# Nanobody recognition of an Rrf2 family transcriptional regulator from Planctomycetales

Target, the Rrf2 family transcriptional regulator (possibly one domain of it): MKLSRAALYGLHCLLQLAENDQQGPVPCRALAERGRMPERFLLQVLRTMVNADLLVSTRGVEGGYRLARPAAEITLLDLVEATEGKLTPEPPDVGNLSPAVSAQITAGLAEAVDAQRRCLAGVTMAELLAAEPEQADQHAVAG

Starting nanobody: DVQLVESGGGLVQPGGSLRLSCAASESNFADYNMAWYRQGPGEQRELVAVITIRGIPTYADSVKGRFTISRDNAKNMVYLLMSNLRPEDTAVYYCNRPRGEPWGQGTQVTVSS

Co-folded model of the target and the binder:
């Protein structure tokens, strides 16, 4: 599994907001500058995360974004499903499979997706923040 | 349907300790992160601690160093060991999955001299 650019930028924003949750809303431009992310693209990612109830937005001069829930309640699964859609098994699209064979393939795919969802749900933003070295900036992806 | 039964609350003096228990009826208990929440008089329910499916705990700043969350997946139990209790810890304590419903009845913890 590989995280999309939208998921990676969203992750960076969630960690920035979790680190400074007590300091009020953070505007998109500030998030983009700290994470060295394109502001136009990030605005779409932030809107997606608001729609998924991961962030709340506040209007006005001192407005911006903040976490909608405690960082300990927000998971990698929440982020992935907000930015990339719900993880669901794709049923086989091969004609001529018997119903019994198709059912076994579908069951195996569902089991794999369930395992993937459990693994992602087990990683919280609070856990990731606690792994950060004190006072260190987040590293950008090389390139 | 999930039933959550919290127990272990009571009246204690400041500096005392309590161990809360949560029995969950859910067959897939091991597949969920579990949490303790509390609601004080006239307050909104707030997160106290989370323990992930991997057993990794995180705590609200107000309880860090004093409370310990743990789980027993074989018994479908979550625990909250509370030490060095303060009057501001007075609340009804609830367990649940993050964003879970319904809620149990909770267990009352009262810290008073």
């Amino acid at each position: 599994m590989k995280l999309s650019r939208a998921a990676l930028y969203g992750l960076h924003c969630l960690l920035q907001l979790a680190e400074n949750d007590q300091q009020g809303p953070v505007p998109c431009r500030a998030l983009a500058e700290r994470g060295r992310m394109p502001e136009r693209f990030l605005l779409q990612v932030l809107r997606t995360m608001v729609n998924a109830d991961l962030l709340v937005s506040t209007r006005g001069v001192e407005g911006g974004y903040r976490l909608a829930r405690p960082a300990a309640e927000i998971t990698l699964l929440d982020l992935v499903e907000a930015t990339e859609g719900k993880l669901t098994p794709e049923p086989p699209d091969v004609g001529n499979l018997s119903p019994a064979v198709s059912a076994q393939i579908t069951a195996g795919l569902a089991e794999a997706v369930d395992a993937q969802r459990r693994c992602l749900a087990g990683v919280t933003m609070a856990e990731l923040l606690a792994a950060e070295p004190e006072q260190a900036d987040q590293h950008a992806v090389a390139g | 349907d999930v039933q959550l039964v919290e127990s272990g609350g009571g009246l204690v003096q400041p500096g005392g300790s309590l161990r809360l228990s949560c029995a969950a009826s859910e067959s897939n208990f091991a597949d969920y992160n579990m949490a303790w929440y509390r609601q004080g008089p006239g307050e909104q329910r707030e997160l106290v601690a989370v323990i992930t499916i991997r057993g990794i705990p995180t705590y609200a700043d107000s309880v860090k160093g004093r409370f310990t969350i743990s789980r027993d997946n074989a018994k479908n139990m979550v625990y909250l060991l509370m030490s060095n209790l303060r009057p501001e810890d007075t609340a009804v304590y609830y367990c649940n999955r993050p964003r879970g419903e319904p809620w149990g009845q909770g267990t009352q913890v009262t810290v008073s001299s």

Structures and effects alike are computed here: each effect is a structure prediction model's judgement of the interface, and no experiment has confirmed any of them. Numbering runs sequentially along each chain as shown.

## CDR2 against the target's helices

The first trial places valine in place of Thr58, in CDR2 of the nanobody. This mutation is computed to be strongly unfavorable, so the starting design remains the parent sequence. Thr58 sits against the target's Ala126, a helix residue. Val58 keeps that contact and adds the target's Ala72, so the contacts do not explain the loss. Threonine and valine are similar in size, which suggests that the lost hydroxyl, and the polarity it brings, may matter here.

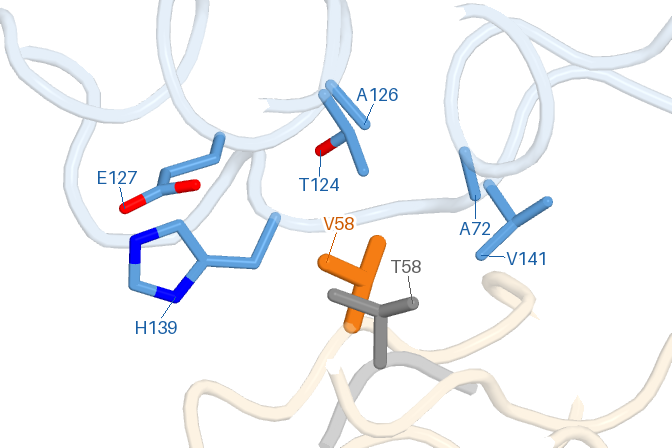
Valine (orange) in place of Thr58 (gray), with target residues (blue) including Ala72, Ala126 and Glu127. The close-ups each come from a single predicted structure, whose polar contacts are dashed; some don't hold up in repeat predictions, and the text doesn't count them.

The next trial combines two CDR2 mutations, leucine in place of Thr52 and proline in place of Ile53. Together they are computed to be strongly unfavorable, and the parent sequence is unchanged. In the parent, Thr52 lies at the edge of contact with the target's Gly122, Thr124 and Glu127, while Ile53 rests on Arg118 and Gly122. The model does not place the double mutant reliably, so no new contacts can be read. Proline's rigid ring may disturb the loop, but the pair cannot be separated.

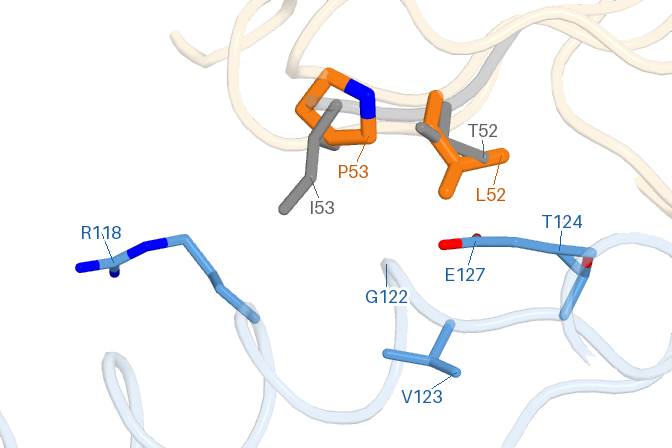
Leucine in place of Thr52 and proline in place of Ile53, laid onto the earlier design's pose, with target residues Arg118, Gly122 and Glu127 among those drawn.

Here CDR2 and CDR3 change together: serine in place of Arg54 and leucine in place of Pro98. The combination is computed to be strongly unfavorable and is not carried forward. Arg54 only grazes the target, near Cys119, Gly122, Val123 and Glu127, whereas Pro98 sits against Glu73. With no dependable placement of the mutant, its contacts are unknown. Serine removes a positive charge from the neighborhood of the acidic Glu127, a plausible part of the cost, though Leu98 could equally contribute.

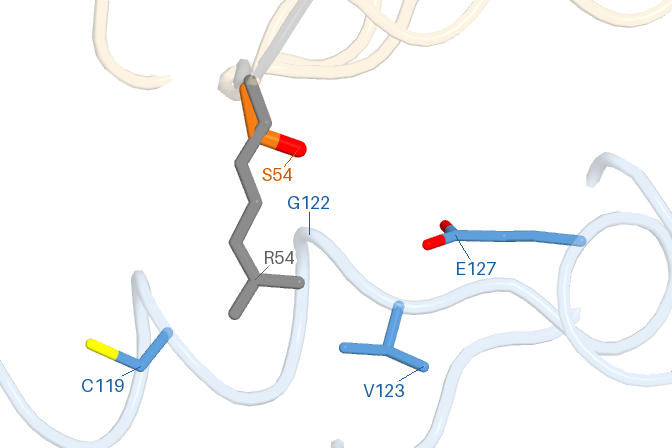
Serine in place of Arg54, laid onto the earlier design's pose, with target residues Cys119, Gly122, Val123 and Glu127.

Tryptophan in place of Val50 is then tried with aspartate in place of Ile53, both in CDR2. The model computes a strongly unfavorable effect, and the parent sequence stays. Val50 lies against the target's small Ala72, and Ile53 against Arg118 and Gly122; the mutant's own contacts cannot be trusted. Tryptophan is far larger than valine and may not fit beside Ala72, but Asp53 could be responsible instead.

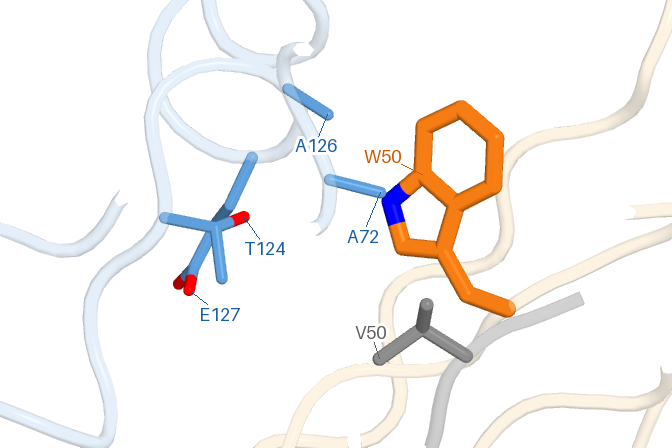
Tryptophan in place of Val50, with target residues Ala72, Thr124, Ala126 and Glu127.

## The CDR3 tip and the outer part of CDR2

This trial changes two neighbors in CDR3, with tyrosine in place of Pro98 and asparagine in place of Arg99. The pair is computed to be strongly unfavorable, leaving the parent sequence as it was. Pro98 touches the target's Glu73. Arg99 lies along the target's Arg69, an apparently awkward meeting of two positive charges. Yet removing the binder's charge, alongside the change at 98, brings no predicted benefit. The mutant has no reliable placement, so the contacts leave the reason open.

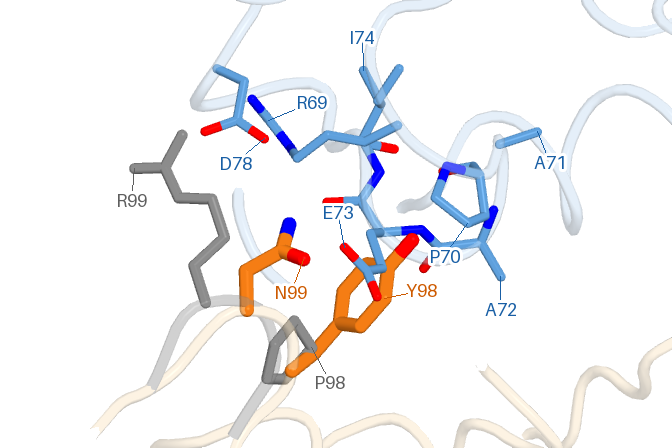
Tyrosine in place of Pro98 and asparagine in place of Arg99, laid onto the earlier design's pose, with target residues including Arg69, Ala72 and Glu73.

Tyrosine in place of Arg54 is tested alone. It is computed to be strongly unfavorable, and the parent sequence is kept. The contacts seem to improve: where Arg54 merely grazes its surroundings, the Tyr54 side chain hydrogen-bonds to the backbone of the target's Cys119 and rests on Gly122. What disappears is the positive charge near the target's Glu127, and that loss may outweigh the new contacts.

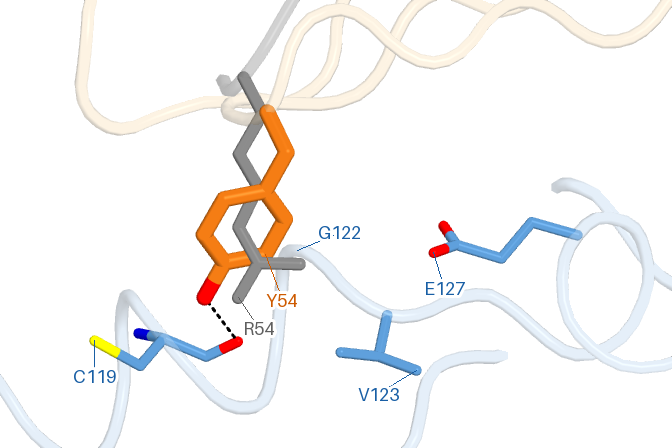
Tyrosine in place of Arg54, with target residues Cys119, Gly122, Val123 and Glu127.

Next, leucine in place of Ile56 in CDR2 is paired with tyrosine in place of Pro98 in CDR3. Their joint effect is computed to be strongly unfavorable, and neither enters the parent sequence. Ile56 covers part of the target's Glu127, and Pro98 touches Glu73. Since the mutant is not confidently placed, its contacts cannot be compared. Leucine is close to isoleucine in size and character, so the larger, aromatic Tyr98 is the likelier source of trouble, though this trial cannot prove it.

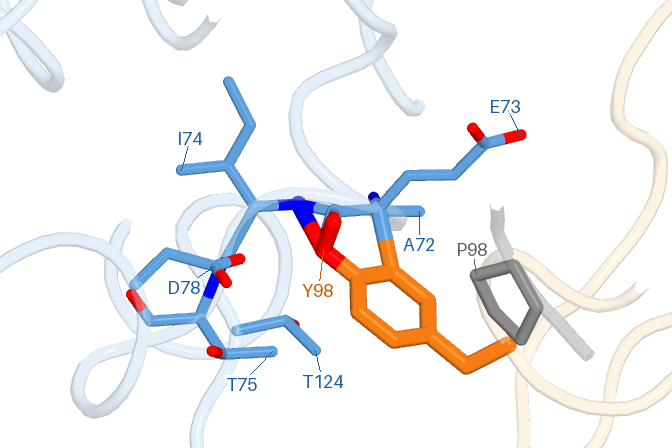
Tyrosine in place of Pro98, with target residues including Ala72, Glu73 and Thr75.

Valine in place of Ile56 is a small trim at the same CDR2 position. It is computed to be neither favorable nor unfavorable to any clear degree, and the parent sequence retains Ile56. Both side chains lie against the target's Glu127. The two are alike in shape and greasiness, which probably explains why one methylene group makes so little difference.

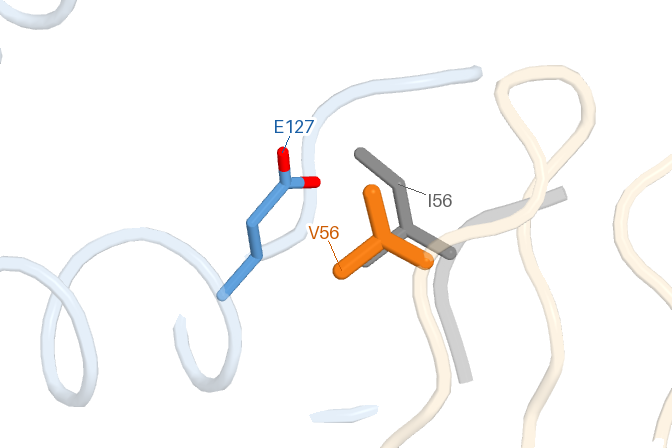
Valine in place of Ile56, with target residue Glu127.

## Position 53 of CDR2 and its surroundings

Leucine in place of Ile53 comes next, again as a single mutation. It is computed to be favorable, and the design carrying Leu53 becomes the parent sequence. Ile53 rests on the target's Arg118 and Gly122; Leu53 keeps Gly122 but exchanges Arg118 for Ala121. A plausible reading is that a nonpolar side chain is better matched to alanine than to charged arginine.

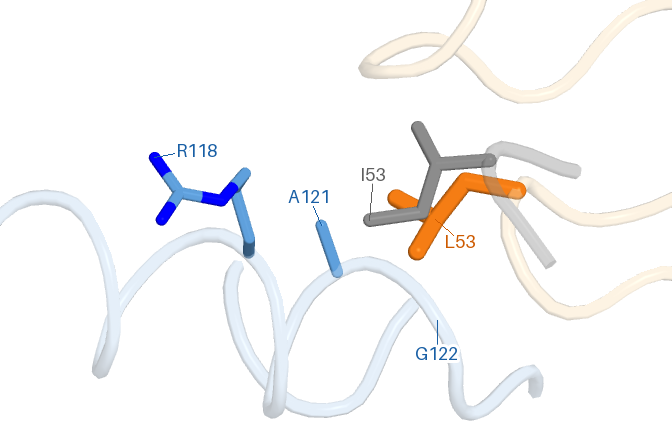
Leucine in place of Ile53, with target residues Arg118, Ala121 and Gly122.

The following trial returns to CDR3, with arginine in place of Pro98 and leucine in place of Arg99. It is computed to be strongly unfavorable, so the Leu53 design remains the parent sequence. In this parent, Arg99 forms a salt bridge with the target's Asp53 while still lying against Arg69, and Pro98 touches Glu73. The mutant's placement is unreliable. Leu99 cannot make a salt bridge, which may account for part of the loss, but Arg98 changes at the same time.

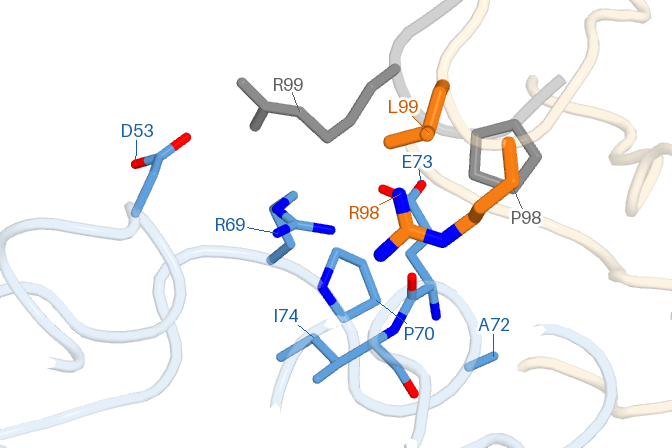
Arginine in place of Pro98 and leucine in place of Arg99, laid onto the earlier design's pose, with target residues including Asp53, Arg69 and Glu73.

Valine in place of Leu53 probes the binder's position 53 once more. The change is computed to be unfavorable, and Leu53 stays in the parent sequence. Leu53 sits against the target's Ala121 and Gly122, whereas Val53 makes only marginal contact with Arg118 and Gly122. The shorter side chain probably covers too little of this surface.

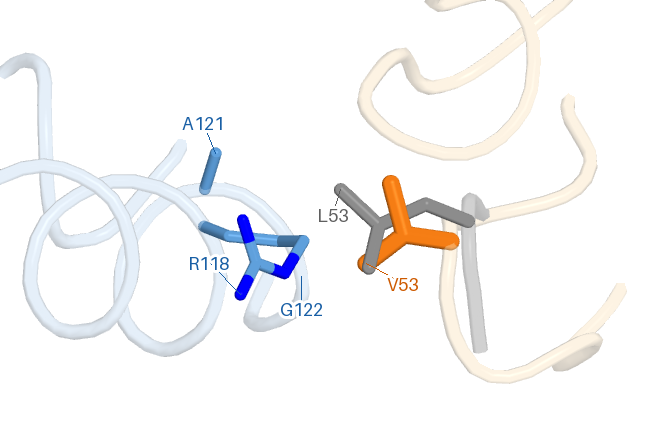
Valine in place of Leu53, with target residues Arg118, Ala121 and Gly122.

Proline in place of Leu53 is then joined by isoleucine in place of Arg99. The model computes this pair as strongly unfavorable, and the parent sequence is unaltered. At stake are Leu53's contacts with the target's Ala121 and Gly122, and Arg99's salt bridge with the target's Asp53. No trustworthy arrangement of the mutant emerges. Isoleucine, being uncharged, gives up the salt bridge, a likely cost that cannot be separated from the effect of Pro53.

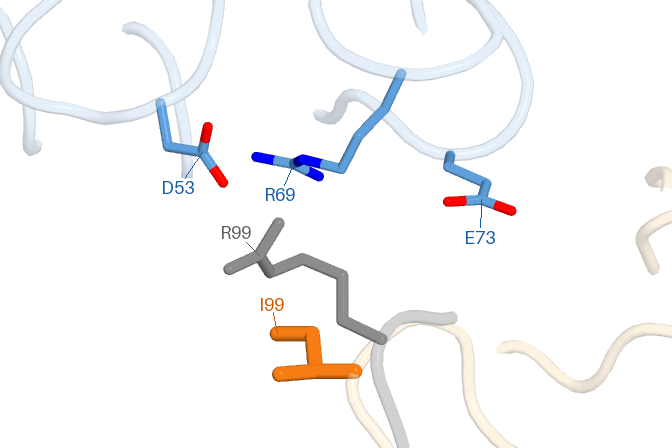
Isoleucine in place of Arg99, laid onto the earlier design's pose, with target residues Asp53, Arg69 and Glu73.

Tyrosine in place of Leu53 follows as a single mutation. It is computed to be strongly unfavorable, and leucine is retained. Tyr53 still touches the target, resting on Arg118 and Gly122, but the Ala121 contact made by Leu53 is gone. The bulk of the aromatic ring may suit this patch of small residues poorly.

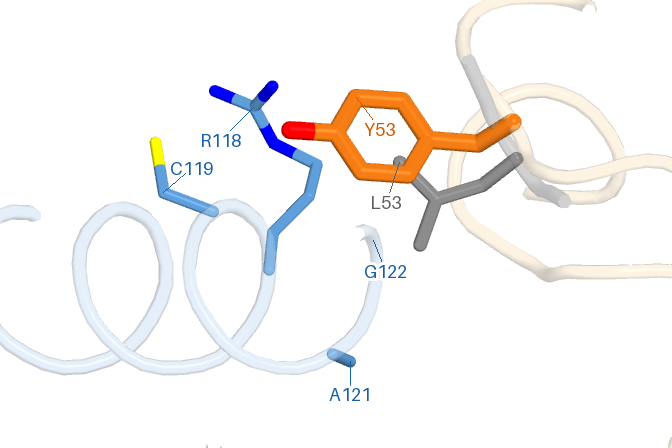
Tyrosine in place of Leu53, with target residues Arg118, Cys119, Ala121 and Gly122.

## Across CDR2 and into CDR1

Serine in place of Thr52 and valine in place of Ile56 are tried together. They are computed to be unfavorable, and the parent sequence stands. Thr52 sits against the target's Gly122, which Ser52 only grazes, and the unchanged Thr58 loses its contact with Ala72. Val56 still covers Glu127. Because valine at 56 is nearly neutral by itself in the starting design, the missing methyl group at 52 is the likelier cause, although the background now differs.

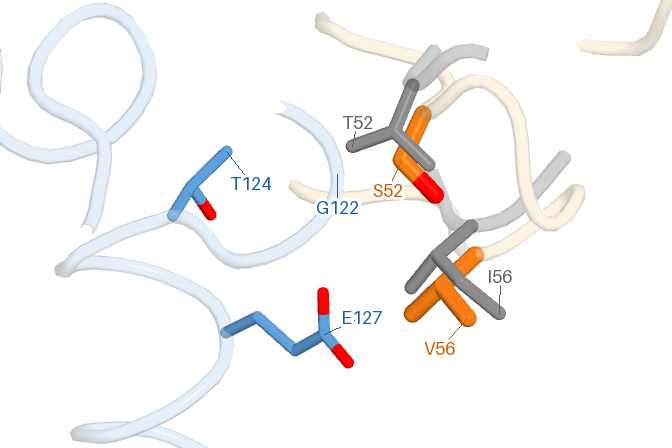
Serine in place of Thr52 and valine in place of Ile56, with target residues Gly122, Thr124 and Glu127.

Two serines come next, in place of Arg54 and in place of Thr58. This combination is computed to be strongly unfavorable and is left behind. In the parent, the Arg54 side chain hydrogen-bonds to the backbone of the target's Gly122 and forms a salt bridge with Glu127; Ser54 barely reaches Gly122. Thr58 lies against Ala72 and Ala126, contacts that Ser58 makes only loosely. Losing the charge pair with Glu127 is probably costly, but the share due to Ser58 is unknown.

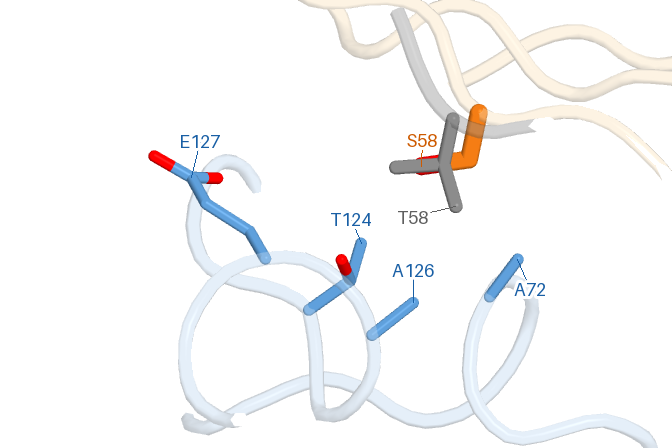
Serine in place of Thr58, with target residues Ala72, Thr124, Ala126 and Glu127.

Asparagine in place of Leu53 is combined with phenylalanine in place of Ile56. Together they are computed to be favorable, and the design with both becomes the parent sequence. Leu53's contacts with the target's Ala121 and Gly122 give way to a hydrogen bond from the Asn53 side chain to the backbone of Arg118. Phe56, like Ile56, covers Glu127. The polar Asn53 may gain from that hydrogen bond and the larger Phe56 from added surface, but the trial does not divide the credit.

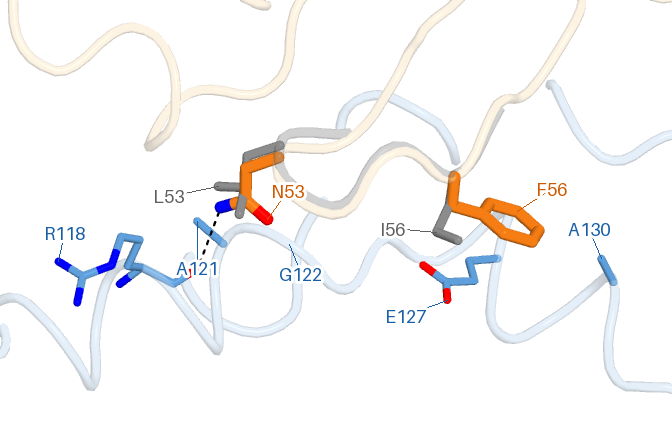
Asparagine in place of Leu53 and phenylalanine in place of Ile56, with target residues including Arg118, Ala121, Gly122 and Glu127.

Serine in place of Asp31, in CDR1, is paired with threonine in place of Tyr59, in CDR2. The result is computed to be about neutral, and the parent sequence keeps Asp31 and Tyr59. Ser31 loses the salt bridge with the target's Arg118 but still rests on that residue. Tyr59 only brushes Val141, and Thr59 has no lasting contact. The remaining contact with Arg118 may soften the loss of charge, though opposing effects of the two mutations could also cancel.

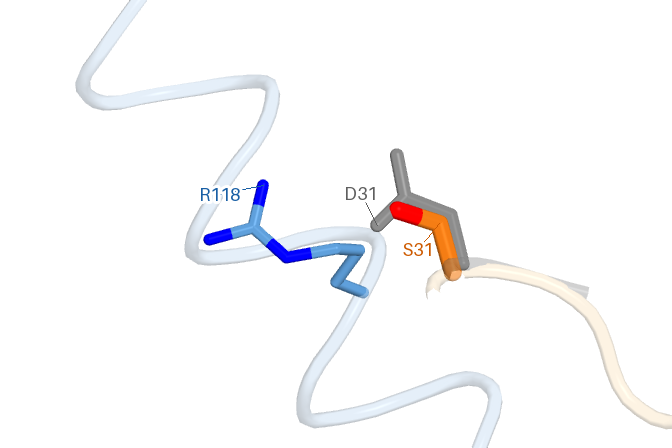
Serine in place of Asp31, with target residue Arg118.

The best design overall is therefore the one with Asn53 and Phe56, which is computed to be favorable relative to the starting nanobody.

Final nanobody: DVQLVESGGGLVQPGGSLRLSCAASESNFADYNMAWYRQGPGEQRELVAVITNRGFPTYADSVKGRFTISRDNAKNMVYLLMSNLRPEDTAVYYCNRPRGEPWGQGTQVTVSS

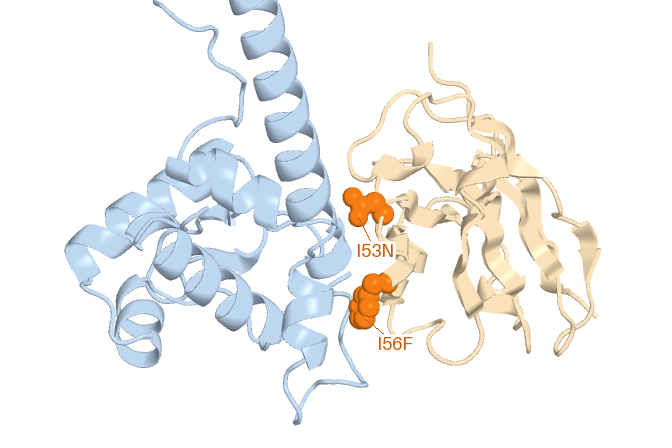
The whole final complex, target in pale blue and binder in pale orange, with the side chains that differ from the start, Asn53 and Phe56, as orange spheres.

## What this target wants from a binder

The predictions favor a CDR2 that fits closely against the target's helices around Ala72, Arg118, Gly122, Ala126 and Glu127. Position 54 appears to need a positive charge facing Glu127: tyrosine alone is strongly unfavorable there, and serine fares no better in two combinations. Position 58 favors threonine over valine, and serine also does badly, though only alongside a change at 54.

Position 53 is sensitive to size and polarity. Leucine is favored over isoleucine, valine and tyrosine, while asparagine succeeds together with Phe56, so its own contribution is unproven. Position 56 favors a nonpolar side chain over Glu127; isoleucine and valine are nearly interchangeable in the starting design, and phenylalanine is promising but tested only with Asn53. Threonine at 52 and valine at 50 are best left alone, on evidence that comes only from paired mutations.

In CDR3, the predictions favor keeping Pro98 beside Glu73 and Arg99 near Asp53 and Arg69. Every replacement tried at either position is strongly unfavorable, but always in company with another mutation. Asp31 seems less critical, since its salt bridge with Arg118 can be lost without clear harm when Tyr59 changes too.

Above all, the predictions advise against removing the charge at 54, placing a bulky aromatic at 53, or judging a mutation by its contacts alone: Val58 and Tyr54 both gain contacts and are still computed to be strongly unfavorable.